Mutating a minibinder against a DUF2293 domain-containing protein

The starting design was an 86-residue minibinder that laid four strands and their loops across a largely helical patch of its target, a DUF2293 domain-containing protein from Nitratireductor sp.

Target sequence, possibly one domain of the protein: MITRPGTMRQKEIARRLRALCPLMPLADFNFVLETALAGHLRHLPPSIALQQALTSRIRHAHSEYDALLAEGYDRDSARHFVLDELNAVLARWGSHLRVAPDDDA

Starting binder: MREMIRLVRELIRELAGKKLSTKEIQRILKRYARRIANVRGVSAFLNPKSLNLVTSSDEGLTIALKVEIDSSGRVVVRMRVRERSQ

Co-folded model of the target and the binder:
């Protein structure tokens, strides 16, 4: 849930997300926006907070990432295993963003 | 791809059921990661007790392989495999 609608940071992140993922489902849009505005991401530039929230949402909601972690695979292994799923979702959402194996490093 | 799968089978044969130290396991994984990385069209990502393999083709494979030690002290190899599709 968005706690402070109409803030400049919220408007900036929402604008960037709409441009980045124009075909994104509304439920995923709202989830990513709320996550990107979370306090632990507040110190980051809006574009960085958005990308972290976006990739996190796709991994947890649209890939086998959590199942792999539950099976005891480490985070790096799970990230590599689901990378093509992540990029396929981004493409389906109309995004030109593509994540490489070490892109977040 | 056939060479990658042969090497994966050989790797499993060297590890599964053996009583190996952590250092020995890591040495074996590193050796096979290097051999597999020389296979055309395959990327290998090595971690202390896991190895991820990704082929470059659209009809390729993604493999996550990890090593565990069972209650008797013997190596167990776990593997997840996914075929990429359009």
């Amino acid at each position: 849930m968005i706690t402070r609608p109409g803030t400049m940071r919220q408007k900036e992140i929402a604008r960037r997300l709409r441009a980045l993922c124009p075909l994104m489902p509304l439920a995923d849009f709202n989830f990513v926006l709320e996550t990107a505005l979370a306090g632990h991401l507040r110190h980051l530039p809006p574009s960085i907070a958005l990308q972290q929230a976006l990739t996190s949402r796709i991994r947890h909601a649209h890939s086998e990432y959590d199942a792999l972690l539950a099976e005891g695979y480490d985070r790096d292994s799970a990230r590599h295993f689901v990378l093509d799923e992540l990029n396929a979702v981004l493409a389906r959402w109309g995004s030109h963003l593509r994540v490489a194996p070490d892109d977040d490093a | 791809m056939r060479e990658m799968i042969r090497l994966v089978r050989e790797l499993i044969r060297e590890l599964a059921g053996k009583k190996l130290s952590t250092k020995e396991i890591q040495r074996i994984l590193k050796r096979y990661a290097r051999r597999i990385a020389n296979v055309r069209g395959v990327s290998a990502f090595l971690n202390p007790k896991s190895l991820n393999l990704v082929t470059s083709s659209d009809e390729g494979l993604t493999i996550a392989l990890k090593v565990e030690i069972d209650s008797s002290g013997r190596v167990v190899v776990r593997m997840r495999v996914r075929e990429r599709s359009q």

The patch combined aromatic residues (Tyr73, His80, Phe81) with acidic ones (Glu64, Glu71, Asp74, Asp76, Asp84, Glu85). The binder's Thr62 and Ala64 rested on target Phe81, while its Arg80 and Arg82 formed salt bridges with several of the acids. All structures and outcomes here were computed, not measured, and real binding may differ.

The first variant was N52D. Binder Asn52, on strand 2, had hydrogen-bonded to the side chain and backbone of target Ser77 and leaned on His80. The result was a large loss of predicted affinity, and no reliable binding pose emerged. Aspartate has asparagine's shape but lacks its hydrogen-bond donor, and its negative charge was probably unwelcome on this acidic surface.

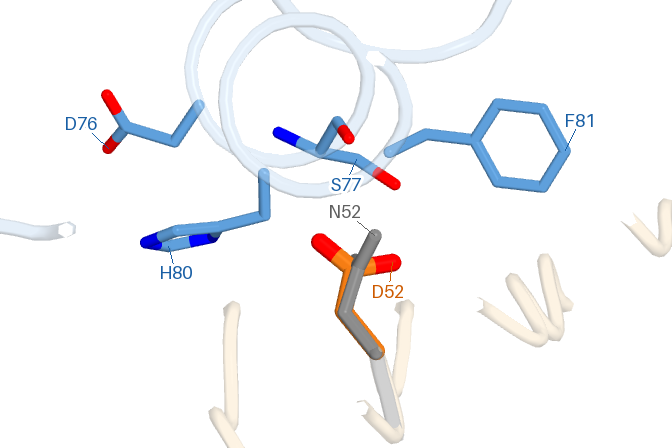
N52D overlaid on the earlier pose, with the old side chain in gray, the new one in orange and target Asp76, Ser77, His80 and Phe81 in blue. The close-ups each come from a single predicted structure, whose polar contacts are dashed; the text counts only contacts that most of the models share.

N52H changed the same residue, together with N47R in a loop where binder Asn47 had only grazed target Asp74, Asp76 and Ser77. In terms of predicted binding, the pair was far inferior to the running best. The complex could not be modelled with confidence. Either larger side chain may have fitted poorly, and adding positive charge near the acids did not ensure a gain.

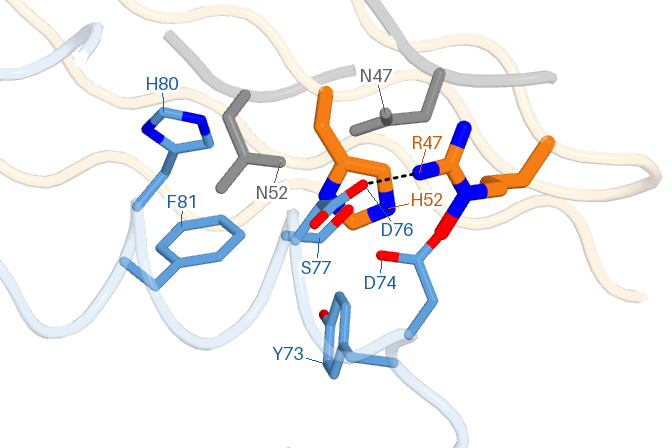
N52H and N47R near target Asp74, Asp76, Ser77 and His80.

F45Q replaced the binder's strand 1 phenylalanine, which had lain against target His80 and Pro101. In the predictions, this mutant looked like a step backward. Its placement was uncertain, but a flexible amide plausibly covered the histidine less well than a flat ring.

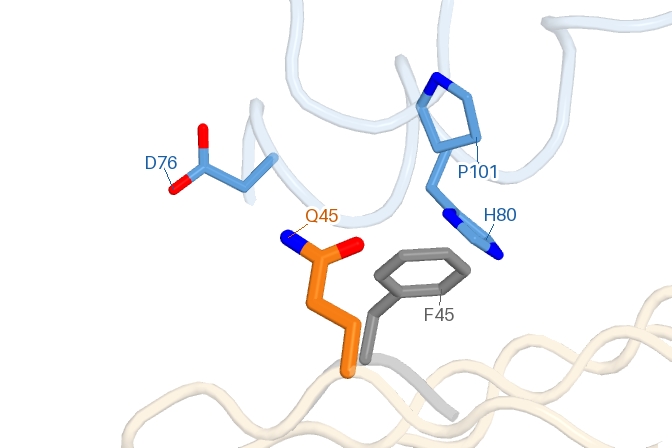
F45Q beside target Asp76, His80 and Pro101.

D58S and K66A came together. The binder's loop residue Asp58 had no lasting target contact, whereas Lys66, on strand 3, had hydrogen-bonded to the backbone of target Glu71 and touched Gly72 and Tyr73. The variant was predicted to bind far more loosely than the running best, with no dependable pose. Losing the lysine's contacts seemed the likelier cause, though the two mutations were not separated.

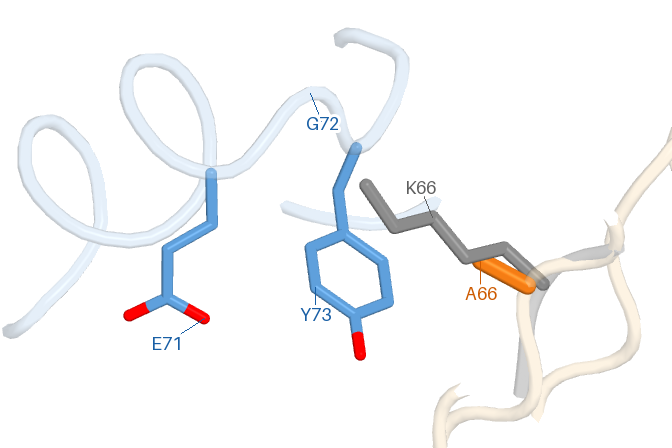
K66A overlaid on the earlier pose, with target Glu71, Gly72 and Tyr73.

K66E alone reversed the charge of that lysine beside target Glu71. The change seemed to hurt predicted binding badly, and the binder found no clear position. Glutamate cannot donate a hydrogen bond to a backbone carbonyl, and the nearby acids probably repelled it.

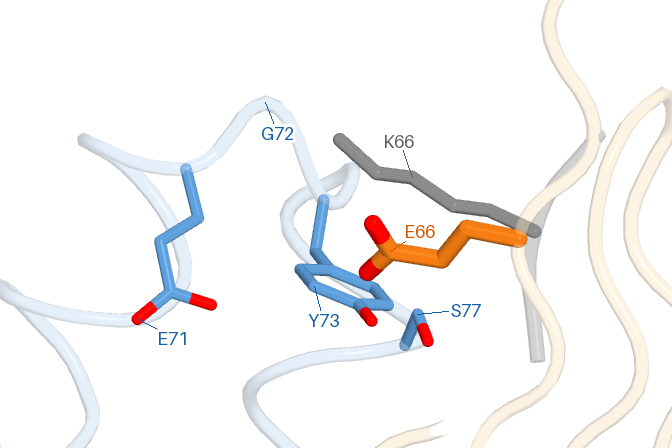
K66E overlaid on the earlier pose, with target Glu71, Gly72, Tyr73 and Ser77.

K66E was then paired with L65Y, at the neighboring strand 3 position, where the leucine had made no consistent target contact. Predicted affinity declined steeply. Again no trustworthy pose appeared, so the tyrosine evidently did not rescue the charge reversal.

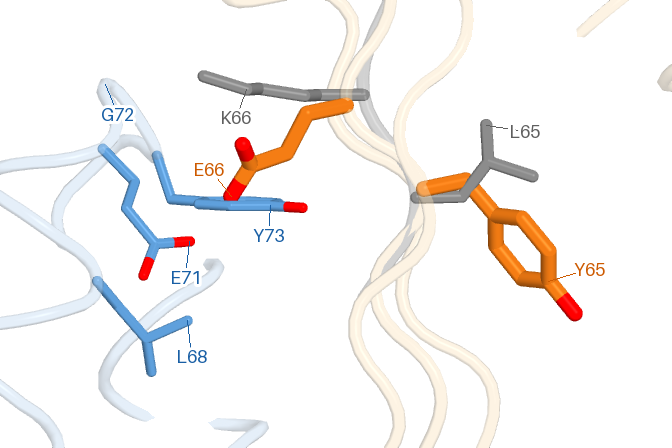
K66E and L65Y overlaid on the earlier pose, with target Leu68, Glu71, Gly72 and Tyr73.

The next variant joined F45L, at the ring touching target His80 and Pro101, to A64E, on strand 3, where the alanine had nestled against target Tyr73 and Phe81. It brought a large loss in computed affinity and left the pose unresolved. A carboxylate pressed against two aromatic rings would probably be costly, although the missing ring at binder position 45 may have contributed.

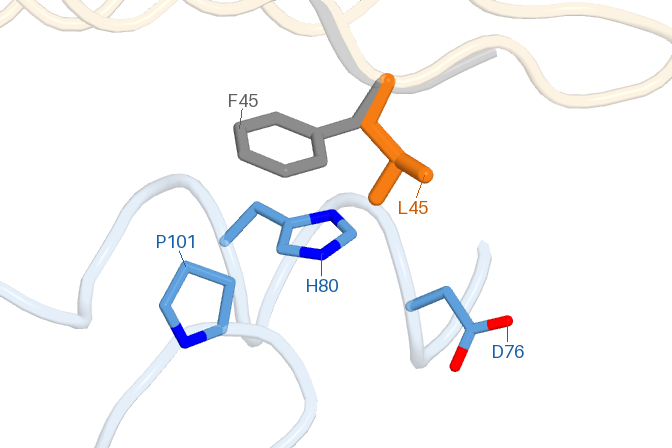
F45L overlaid on the earlier pose, with target Asp76, His80 and Pro101.

F45L was also combined with R80P. Binder Arg80, on strand 4, had formed salt bridges with target Glu64 and Glu71, lain along Leu68, Tyr73 and Phe81, and made a backbone hydrogen bond with Tyr73. For binding the target, this variant was expected to be far inferior to the running best. No convincing complex formed. Proline cannot make those salt bridges and tends to disrupt strands, but its share of the loss was not isolated.

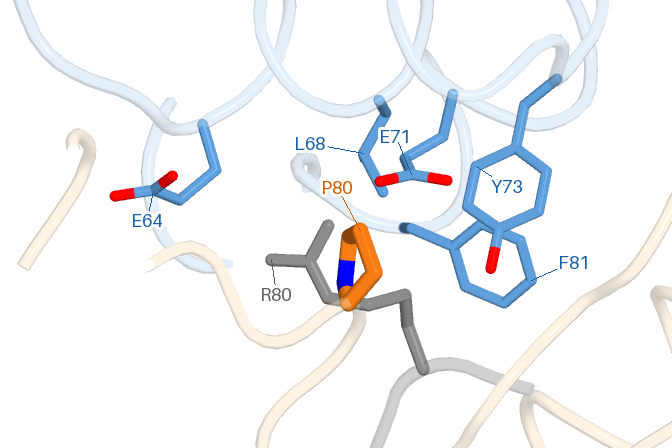
R80P among target Glu64, Leu68, Glu71, Tyr73 and Phe81.

R80Y changed only that arginine, with its mix of acidic and aromatic partners. Frankly, the modelled mutant looked like a long step backward. It lacked a reliable pose, suggesting that a ring could not substitute for a long side chain ending in a positive charge.

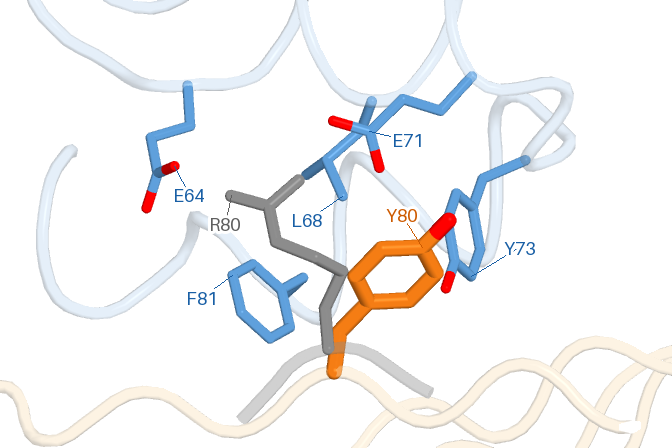
R80Y overlaid on the earlier pose, with target Glu64, Glu71, Tyr73 and Phe81.

A64F enlarged the binder's alanine that sat against target Tyr73 and Phe81. Binding was predicted to be much looser than for the running best, and the arrangement of the chains became uncertain. The site probably had room for little more than a methyl group, which would also fit the result with A64E.

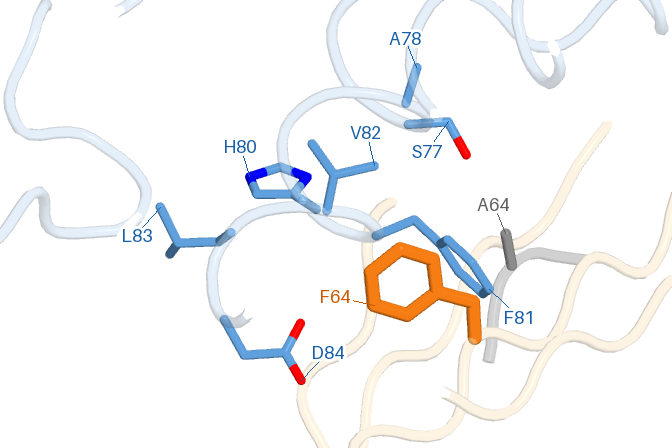
A64F overlaid on the earlier pose, with target Ser77, His80, Phe81 and Asp84.

I63W altered a strand 3 residue of the binder that had only brushed target Phe81. The change seemed to help predicted binding greatly, and this variant became the running best. Tryptophan likewise hardly met Phe81. Elsewhere, binder Phe45 traded target Pro101 for Asp76 and Ser77, binder Asn47 gained a hydrogen bond to target Asp74, and binder Asn52 lost its hold on target His80 and the Ser77 backbone. The benefit may therefore have been indirect, through how the sheet sat on the target.

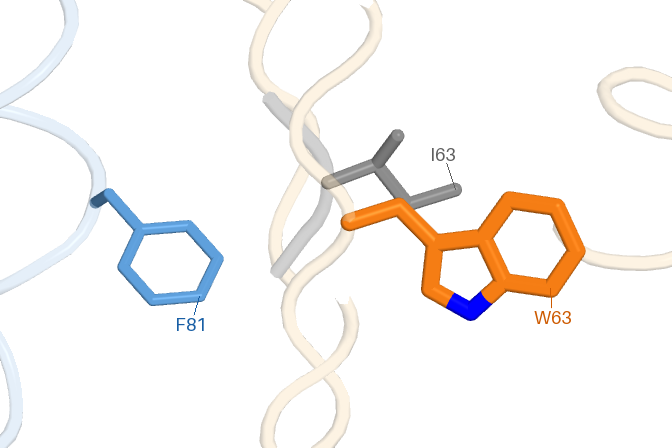
I63W near target Phe81.

With Trp63 carried forward, F45N replaced the binder ring that now covered target Asp76, Ser77 and His80. Predicted affinity declined. Asparagine kept only the His80 contact, suggesting, as F45Q had, that an amide offered too little packing surface here.

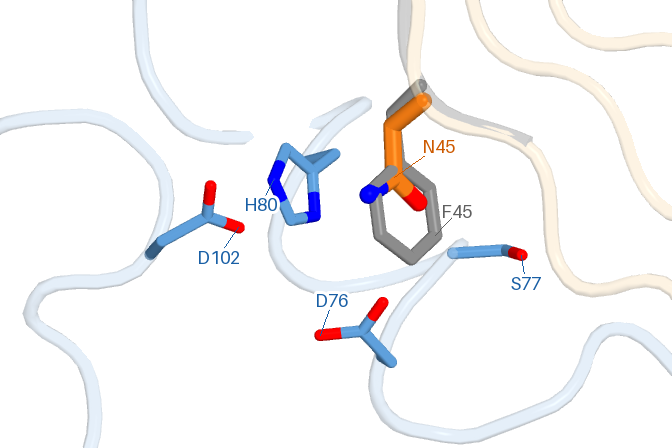
F45N beside target Asp76, Ser77, His80 and Asp102.

N52Q added one methylene to binder Asn52, which by then simply rested on target Ser77. It gave a gain in predicted affinity and was kept in the running best. Glutamine hydrogen-bonded to target Ser77 and to the backbone of Gly72 and Asp74, and lay against Tyr73, although binder Ser50 lost its packing against Asp74. The longer neutral amide apparently reached the target's loop without the charge that aspartate had brought.

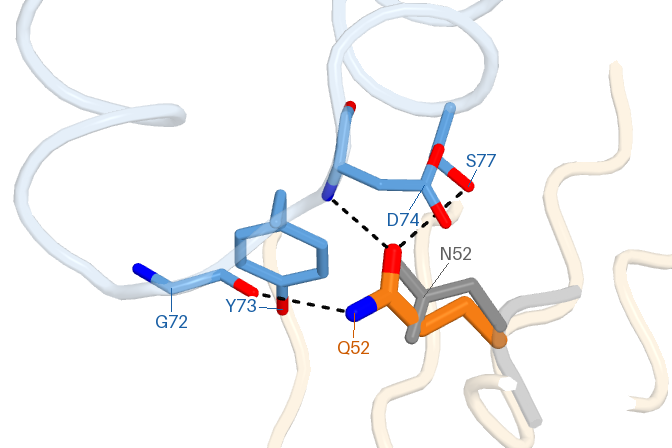
N52Q with target Gly72, Tyr73, Asp74 and Ser77.

N47D changed the binder's loop asparagine, then hydrogen-bonded to target Asp74. The variant was computed to bind far more loosely than the running best, and no credible pose remained. A hydrogen bond had probably given way to repulsion between two carboxylates.

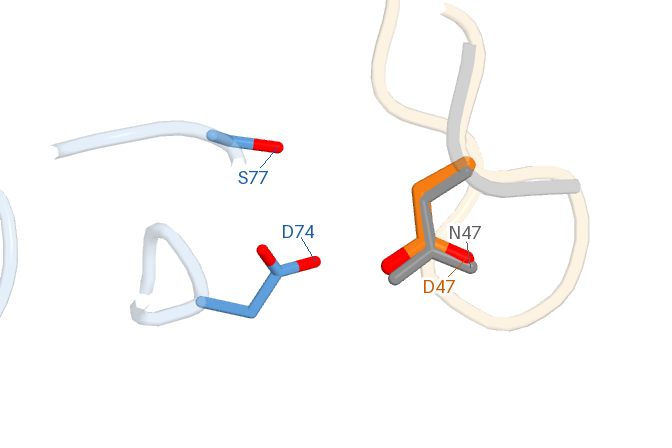
N47D overlaid on the earlier pose, with target Asp74 and Ser77.

S50R and R84H altered two binder loop residues. Ser50 had hydrogen-bonded to target Asp74, and Arg84 had formed a salt bridge with target Asp84. Together the changes seemed to hurt predicted binding. Both new residues still touched their partners, but both polar interactions disappeared. That loss presumably outweighed a new backbone hydrogen bond between binder Ala64 and target Tyr73.

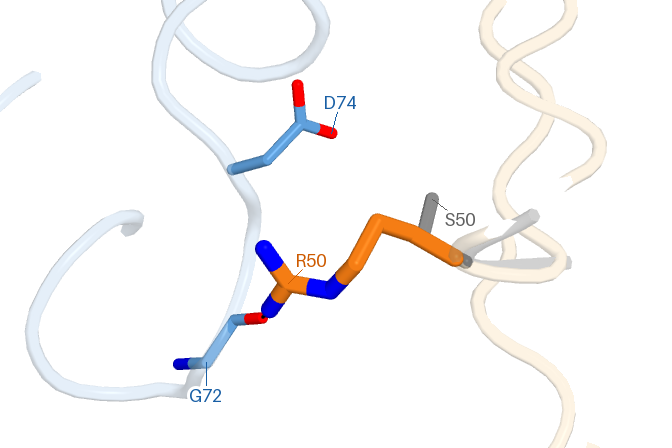
S50R near target Gly72 and Asp74.

L51P and W63Q changed the binder's loop residue Leu51, which had no persistent target contact, and Trp63, which skimmed target Phe81. Predicted affinity improved, and both mutations entered the running best. Neither new residue engaged the target more than before. Binder Asn47 gained a hydrogen bond to target Ser77 and binder Ala64 a backbone one to Tyr73, while binder Ser50 lost its bond to Asp74. Proline may have shaped the loop, but neither mutation could be credited alone, and direct contacts did not explain the preferences at position 63.

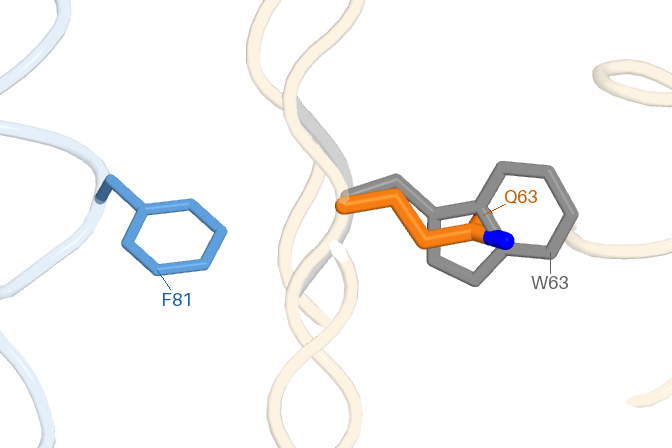
W63Q near target Phe81.

M79K replaced a methionine on binder strand 4 that had made only glancing contact with target Tyr73. The result was parity in predicted affinity, so the running best stayed. Lysine touched Tyr73 just as lightly, which probably explained why its charge mattered little.

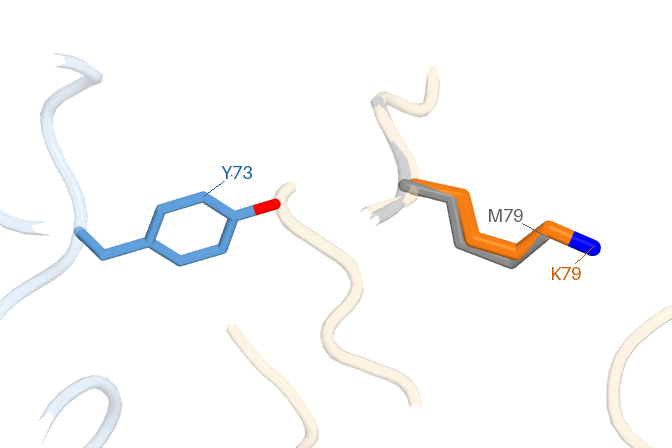
M79K near target Tyr73.

F45Y came with S72E. Binder Phe45 had covered target Asp76, Ser77 and His80, while the binder's loop residue Ser72 had no regular partner. In terms of predicted binding, the variant was on par with the running best and was not kept. Tyrosine preserved the ring's contacts and glutamate stayed out of the interface, so both were apparently tolerated.

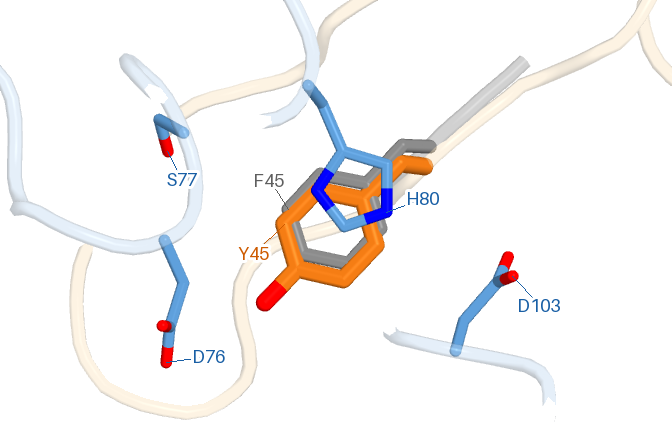
F45Y beside target Asp76, Ser77, His80 and Asp103.

The best design overall differed from the start by L51P, N52Q and I63Q. It was predicted to bind far better than the starting design, with a confidently modelled interface.

Final binder: MREMIRLVRELIRELAGKKLSTKEIQRILKRYARRIANVRGVSAFLNPKSPQLVTSSDEGLTQALKVEIDSSGRVVVRMRVRERSQ

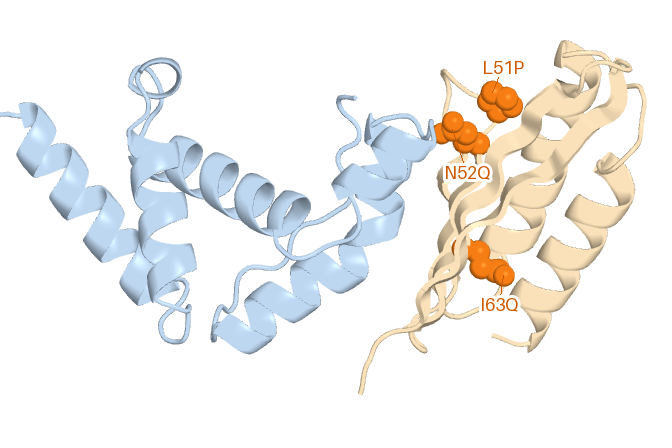
The final complex, with the target in pale blue, the binder in pale orange and the side chains that differ from the start as orange spheres.

Against this target, the predictions favored positive charges placed directly opposite its acids: binder Arg80 with target Glu64 and Glu71, Arg82 with Glu64 and Glu85, Arg84 with Asp84, and Lys49 with Asp76. They favored hydrogen-bond donors along the target's stretch from Glu71 to Ser77, supplied by binder Lys66 and the neutral amides Asn47 and Gln52. For packing, they favored an aromatic ring at binder position 45 over target His80, and a small Ala64 against target Tyr73 and Phe81, with binder Val54 and Thr62 also covering Phe81.

The predictions disfavored acids at binder positions 47, 52 and 66, bulk at 64, amides at 45 and the replacements tried for Arg80. They also rewarded variants changed at binder positions 51 and 63, so residues next to the main contacts were worth varying even when they scarcely met the target.